A binder at this site on an actinomycete carrier domain-containing protein had to cope with mixed chemistry. Exposed methionine and leucine side chains lay among small hydroxyl groups and several carboxylates, and burying the greasy parts risked taking water away from their polar neighbours.

Target sequence: MDATTANDLSSKVLATVITAVQRVYSGEVDENLDLIAAGFDSLSSMELTTILEQELGVDCTLADIFDTTSLVELADLLVQRINEAGNR

Starting nanobody (VHH): QVQLQESGGGSVQPGGSLTLSCAASGYGQRILVMGWFRQAPGKENEGVAAIDFVINRPTYADSVKGRFTISRDNAKDTVYLRMNSLKPEDTAIYYCASINEDLRTGRQHTYWGQGTQVTVSS

Co-folded model of the target and the binder:
Amino acid sequence: MDATTANDLSSKVLATVITAVQRVYSGEVDENLDLIAAGFDSLSSMELTTILEQELGVDCTLADIFDTTSLVELADLLVQRINEAGNR
Amino acid sequence: QVQLQESGGGSVQPGGSLTLSCAASGYGQRILVMGWFRQAPGKENEGVAAIDFVINRPTYADSVKGRFTISRDNAKDTVYLRMNSLKPEDTAIYYCASINEDLRTGRQHTYWGQGTQVTVSS
Repeated sequence: MDATTANDLSSKVLATVITAVQRVYSGEVDENLDLIAAGFDSLSSMELTTILEQELGVDCTLADIFDTTSLVELADLLVQRINEAGNR
Repeated sequence: QVQLQESGGGSVQPGGSLTLSCAASGYGQRILVMGWFRQAPGKENEGVAAIDFVINRPTYADSVKGRFTISRDNAKDTVYLRMNSLKPEDTAIYYCASINEDLRTGRQHTYWGQGTQVTVSS
């Protein structure tokens, strides 16, 4: 994957993450949002991971929600998984 | 592997009640969260209720708060959704979901039931 394609993927994944969060969370959403600190509970976390798996075609788990502190961090983790799937 | 078996769906009139159940089975798994989702005709799948198995804490969508109650049988991997004061907009296919941790690998995975129809109409 060249640098131009990598930048496009990162931007698209982050936009997808932000849009998915907006579908299940009523507060302000930006790239720095910490989902656990924002009050995501078991239900909203299950909703979010389901949307992200459907939209991105890679695994997204509760651990991903709990172990990240921003949407940028979550998006970067998902980008890595997409890249790993593509290298196969 | 993990299997989720739903039951309790059916048809009721507005104001009626139904209780759904979901029994989870599987070897070598620990349930972290179980919950209910629904998909109405022409709508996206939406979360209804979930219960955290670690802290035993229920959560609900705003649209069902005060009308629906999720609970679990502490002796079994079974959850219930008691639905009271049912409205036509509650009509949907209801799916049980479970997030489990594989005890051998520590990996988490979401499992889904087959769905059970709930119809609320005059």

Residues are numbered sequentially along each chain, without an antibody numbering scheme. All structures and binding outcomes here were computed rather than measured. Each variant was built on the best design so far, the incumbent, and compared with it. Edits always refer to the binder.

In the starting model, binder Val33, Phe37 and Ile99 gathered around target Met46. The binder's CDR2 faced target Asp41, Ser42 and Leu43, while its CDR3 reached target Thr61 and Leu62.

## Variant 1: Q108F

The Q108F variant's affinity was estimated to be far lower than the starting design's. Gln108, in CDR3, had rested against target Thr61 and hydrogen-bonded to the backbone of target Leu62. With phenylalanine, no reliable binding pose emerged. A ring cannot make that side-chain hydrogen bond, which may explain the loss, as may its bulk.

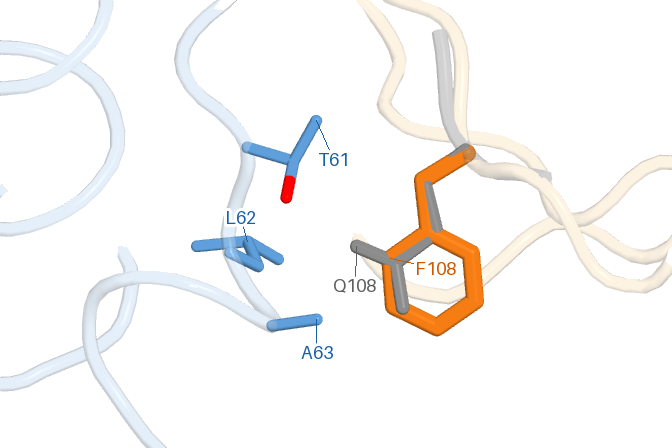
Q108F overlaid on the earlier pose near target Thr61, Leu62 and Ala63, with the old side chain gray, the new one orange and target residues blue. Here and below, any dashes link polar atoms that lie close in one sampled model; some don't hold up in repeat predictions, and the text doesn't count them.

## Variant 2: T110K

With T110K, predicted affinity stayed about where it was. Thr110 in CDR3 had no consistent partner. Lysine formed a salt bridge with target Glu53, packed against and hydrogen-bonded to target Thr49, and bonded to the target's Cys60 backbone. Desolvating and ordering a flexible, charged side chain may have cost as much as these contacts returned. The edit was not kept.

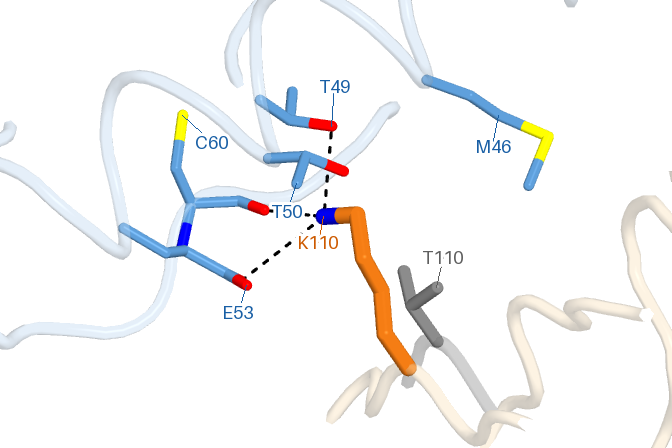
T110K with target Met46, Thr49, Thr50, Glu53 and Cys60.

## Variant 3: Q108E

Q108E was predicted to be a much better binder, and it became the incumbent. Glutamate kept glutamine's contact with target Thr61 and its bond to the Leu62 backbone, then added packing on Leu62 and a bond to the Ala63 backbone. These target residues sit where a loop enters a helix. A helix's first turn exposes NH groups and carries partial positive charge, so a carboxylate, with two accepting oxygens, plausibly suited it better than an amide.

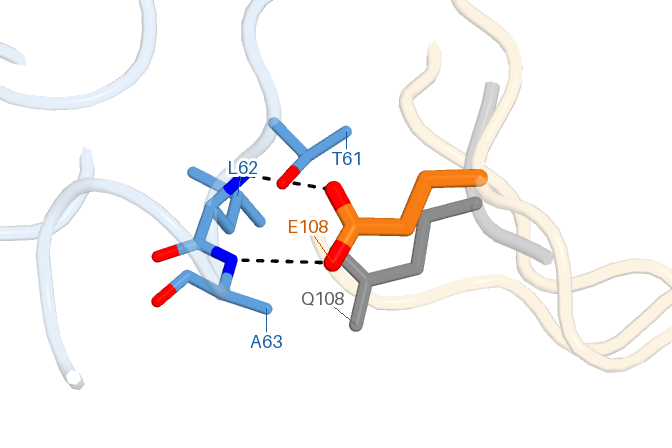
Q108E with target Thr61, Leu62 and Ala63.

## Variant 4: S98R

With S98R in place, the binder was predicted to underperform the incumbent. Serine and arginine at this CDR3 position both only grazed target Met46, so the contacts did not explain the drop. A long, charged side chain may have been hard to accommodate here.

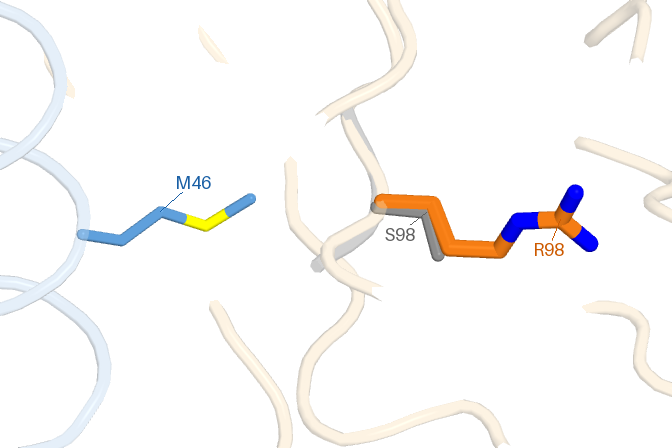
S98R beside target Met46.

## Variant 5: A50Y

A50Y was expected to bind far more loosely than the incumbent. Ala50 in CDR2 had nestled against target Ser42 and Leu43, whereas the tyrosine variant could not be placed with confidence. A large, rigid ring probably did not fit against this helix.

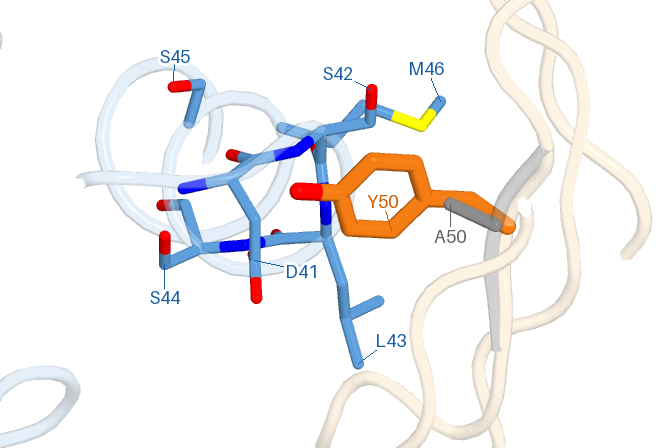
A50Y overlaid on the earlier pose, with target Asp41 through Met46.

## Variant 6: T59A

The T59A variant's affinity was estimated to be higher than the incumbent's, and the edit was carried forward. In the incumbent, CDR2's Thr59 had packed on target Asp41 and hydrogen-bonded to the target's Leu43 backbone. Alanine kept only the Asp41 contact, and binder Ala50 and Asp52 also lost their interactions with target Ser42. Lost contacts do not explain a gain. Perhaps threonine's branched, polar side chain had been an awkward fit despite its hydrogen bond.

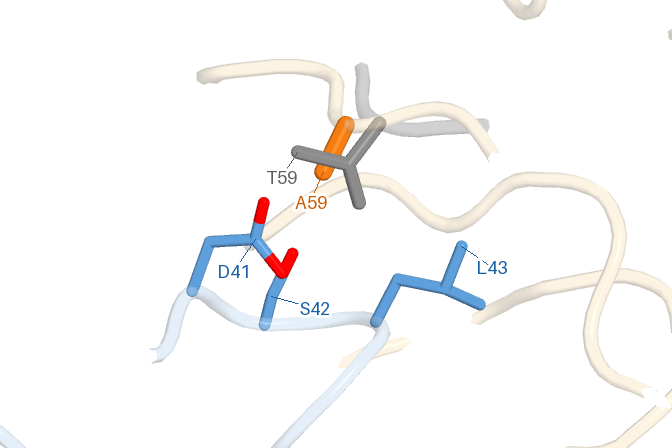
T59A with target Asp41, Ser42 and Leu43.

## Variant 7: I99V

On making I99V, affinity was expected to hold roughly steady. Valine covered target Met46 and Leu62 as isoleucine had, although binder Leu32 lost its contact with Leu62. Either branched hydrocarbon apparently served this greasy patch. Ile99 stayed.

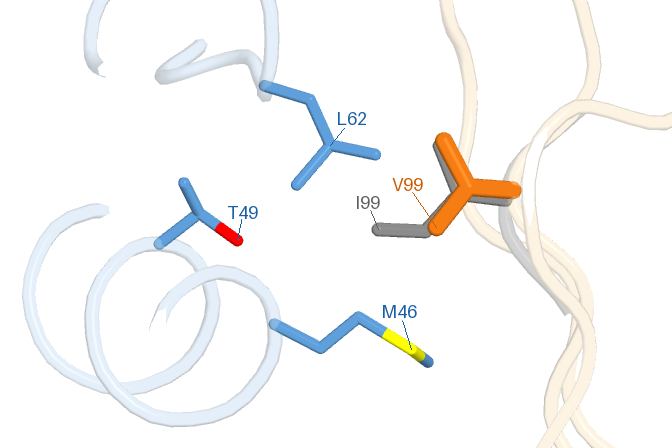
I99V with target Met46, Thr49 and Leu62.

## Variant 8: A59F

A59F was computed to be a roughly neutral change. The ring retained alanine's contact with target Asp41 and extended to target Ser42, while binder Asp52 regained its hydrogen bond to that serine and packed against it. There was evidently room here, so size alone was unlikely to have been threonine's problem. Ala59 remained in the incumbent.

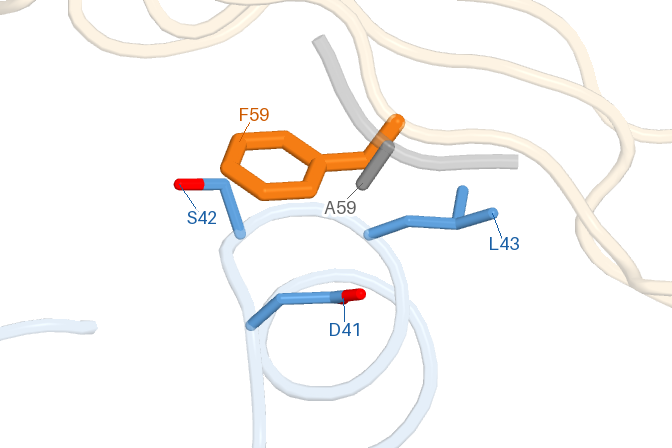
A59F with target Asp41, Ser42 and Leu43.

## Variant 9: R57N/A59M/S98Y

With R57N/A59M/S98Y, the binder fell far short of the incumbent in the prediction. Asn57 gave up arginine's glancing contact with target Ser42. Met59 spread from target Asp41 onto Ser42 and Leu43, and binder Asp52 again bonded to Ser42. Tyr98, like serine, only brushed target Met46. Bulk at binder position 98 was a reasonable suspect after S98R, but none of the three edits was isolated.

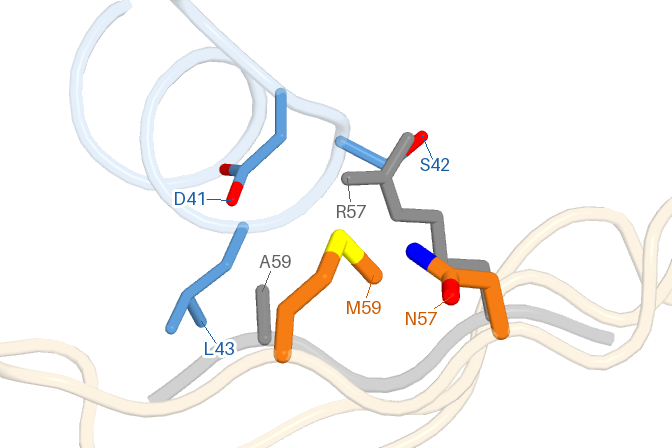
A59M and R57N with target Asp41, Ser42 and Leu43.

## Variant 10: A50S

A50S was modelled as about on a par with the incumbent. Serine preserved alanine's packing on target Leu43 and added hydrogen bonds to target Ser42 and the Leu43 backbone. These may merely have replaced the bonds its hydroxyl would otherwise make to water. Alanine was retained.

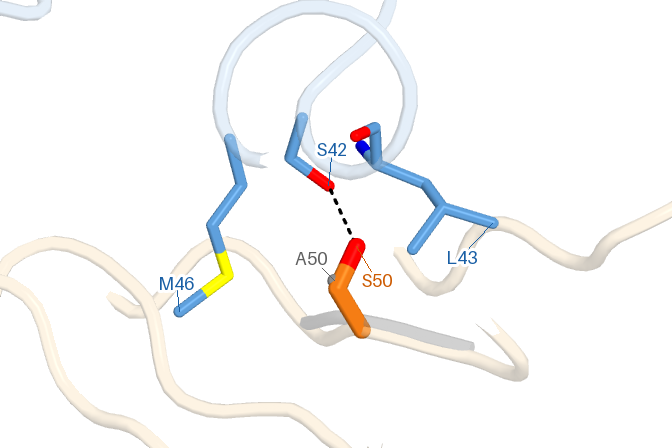
A50S with target Ser42, Leu43 and Met46.

## Variant 11: D52G/S98D/R107M

Estimated affinity for D52G/S98D/R107M was far below the incumbent's. Binder Asp52 and Ser98 had lightly touched target Ser42 and Met46, respectively, and CDR3's Arg107 had formed a salt bridge with target Asp59. The variant had no dependable pose. Losing that bridge, loosening CDR2 with glycine or putting a charge near the methionine could each have contributed.

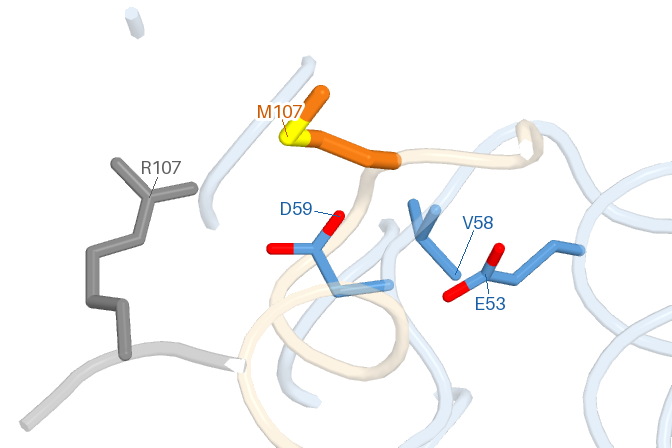
R107M overlaid on the earlier pose, with target Glu53, Val58 and Asp59.

## Variant 12: G35T/A50I/S98G

With G35T/A50I/S98G, affinity was expected to drop sharply. Binder Gly35, in CDR1, and Ser98 had both lain at the margin of target Met46, with binder Ala50 against target Leu43. Again the model found no convincing pose. Two new β-branched side chains might have crowded the interface, or Gly98 might have loosened the base of CDR3, but the effects could not be separated.

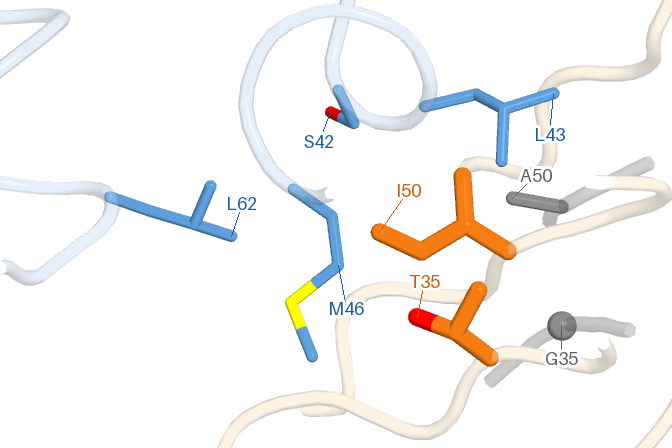
A50I and G35T with target Ser42, Leu43, Met46 and Leu62.

## Variant 13: D52Q

D52Q was predicted to be a worse binder than the incumbent. Glutamine packed against target Ser42, which aspartate had scarcely touched in this background, so the extra contact did not account for the result. The shorter carboxylate may have been better at meeting the serine hydroxyl or at supporting CDR2's shape.

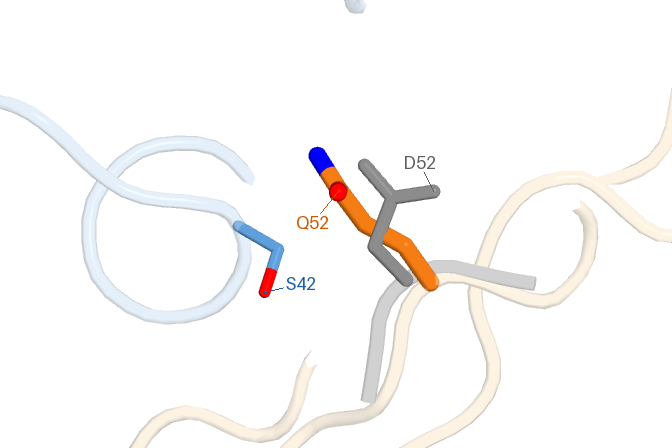
D52Q beside target Ser42.

## Variant 14: E108Q

With the reversion E108Q in place, the binder was predicted to trail the incumbent by a wide margin. Glutamine kept the contact with target Thr61 and the bond to the Leu62 backbone, but lost the Ala63 bond and the packing on Leu62. Binder Leu32 also came away from Leu62. Seeing the effect in both directions strengthened the case for a carboxylate at this helix end.

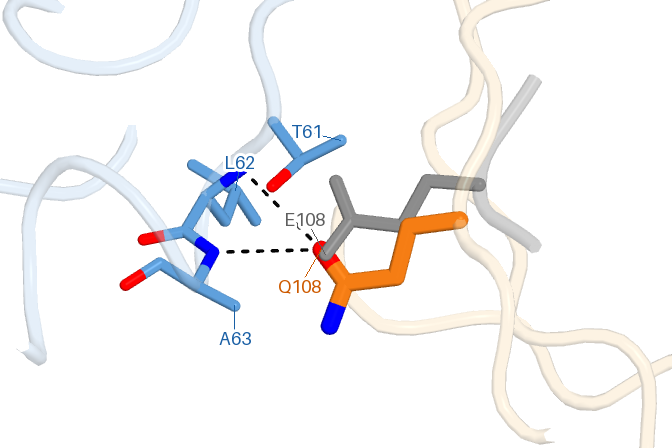
E108Q with target Thr61, Leu62 and Ala63.

## Variant 15: A59F/R107K/T110K

A59F/R107K/T110K was predicted to bind more tightly than the incumbent and replaced it. Phe59 added target Ser42 to alanine's Asp41 contact, and binder Asp52 packed on and bonded to that serine. Where Thr110 had only skimmed target Glu53, Lys110 formed a salt bridge with it, packed on it and on target Thr49, and bonded to the target's Cys60 backbone. Meanwhile, Lys107 gave up arginine's bridge to target Asp59, and binder Leu32 lost contact with target Leu62.

A59F and T110K had each looked neutral in earlier backgrounds, and R107K was never tried alone, so the gain could be credited only to the combination.

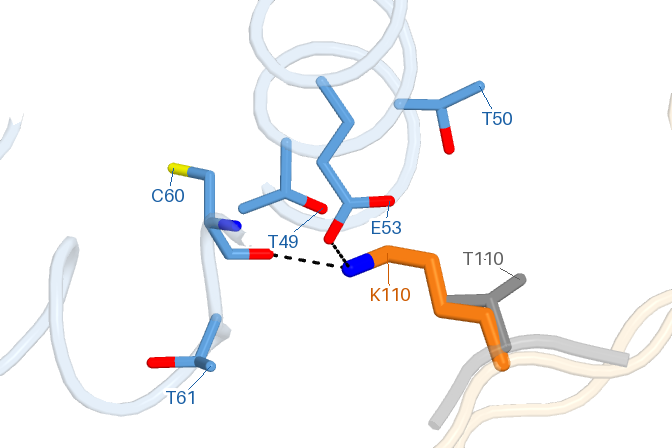
T110K with target Thr49, Thr50, Glu53, Cys60 and Thr61.

## Variant 16: A50L

The A50L variant's affinity was estimated to be close to the new incumbent's. Leucine reached beyond alanine's partner, target Leu43, to Ser42 and Met46. Binder Val33 shifted from target Ser42 to Leu62, and binder Trp112 picked up target Met46. The interface apparently rearranged around leucine, as it may have been unable to do around tyrosine, but without net benefit. Ala50 stayed.

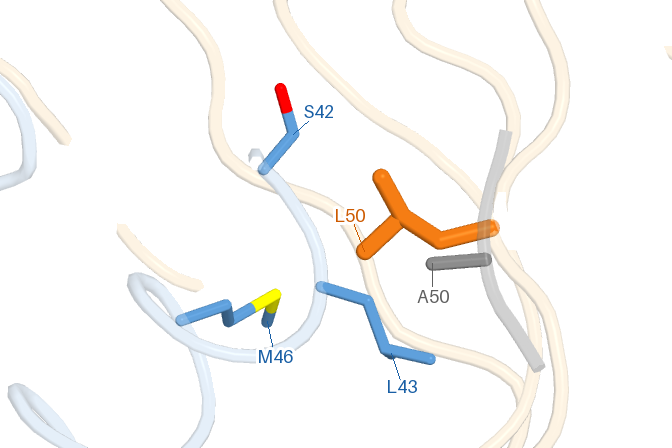
A50L with target Ser42, Leu43 and Met46.

## Variant 17: A50L/R57I/S98T

With A50L/R57I/S98T, predicted affinity again changed little, and the incumbent stood. Leu50 covered the same three target residues, and binder Trp112 again met target Met46, while binder Val33 and Asp52 lost their packing on target Ser42. Neither arginine nor isoleucine at position 57 had a steady partner, and Thr98 grazed Met46 just as serine had. Both additional edits appeared tolerated, at least together.

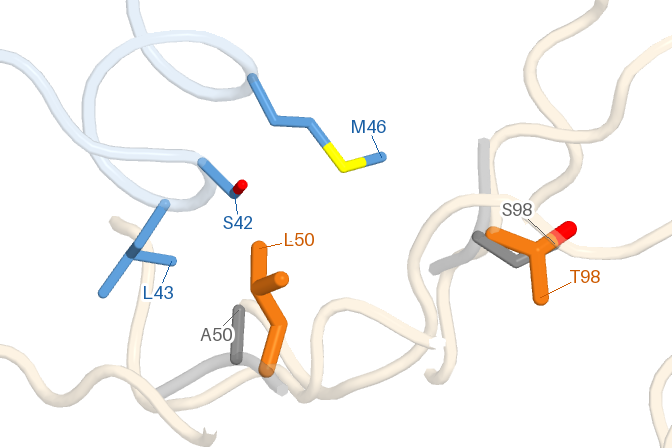
A50L and S98T with target Ser42, Leu43 and Met46.

## The resulting design

The best design overall was variant 15, which differed from the start by T59F/R107K/Q108E/T110K. It had a confidently modelled interface and was predicted to bind far better than the starting nanobody.

Final sequence: QVQLQESGGGSVQPGGSLTLSCAASGYGQRILVMGWFRQAPGKENEGVAAIDFVINRPFYADSVKGRFTISRDNAKDTVYLRMNSLKPEDTAIYYCASINEDLRTGKEHKYWGQGTQVTVSS

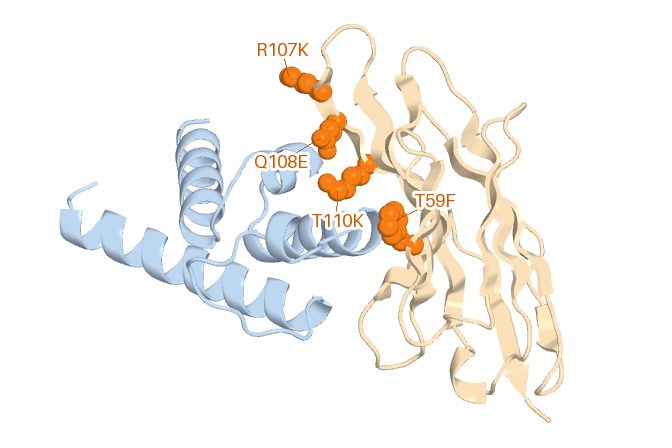
The whole final complex, with the target pale blue, the binder pale orange and the side chains that differ from the start as orange spheres.

## What the target wanted

Above all, the predictions favored glutamate at binder position 108, bonded to the backbone of target Leu62 and Ala63. Next to it, they supported hydrophobic cover for target Met46 and Leu62, with isoleucine or valine at binder position 99. The binder's framework supplied further contacts that no edit tested: Phe37 on target Met46 and Glu47, Trp112 on target Thr50, Glu44 paired with target Arg23, and the Gly47 backbone bonded to target Glu47.

Around target Asp41, Ser42 and Leu43, the predictions favored aspartate at binder position 52 and alanine or phenylalanine at 59. Alanine sufficed at binder position 50, with serine and leucine tolerated. Lys110 facing target Glu53 helped only as part of a combination with Phe59 and Lys107.

The modelled results argued against aromatic rings at binder positions 50 and 108, glutamine at 52 or 108, threonine at 59 and arginine at 98, where serine or threonine looked safest. Extra contacts alone were a poor guide, since several edits added them without improving predicted binding.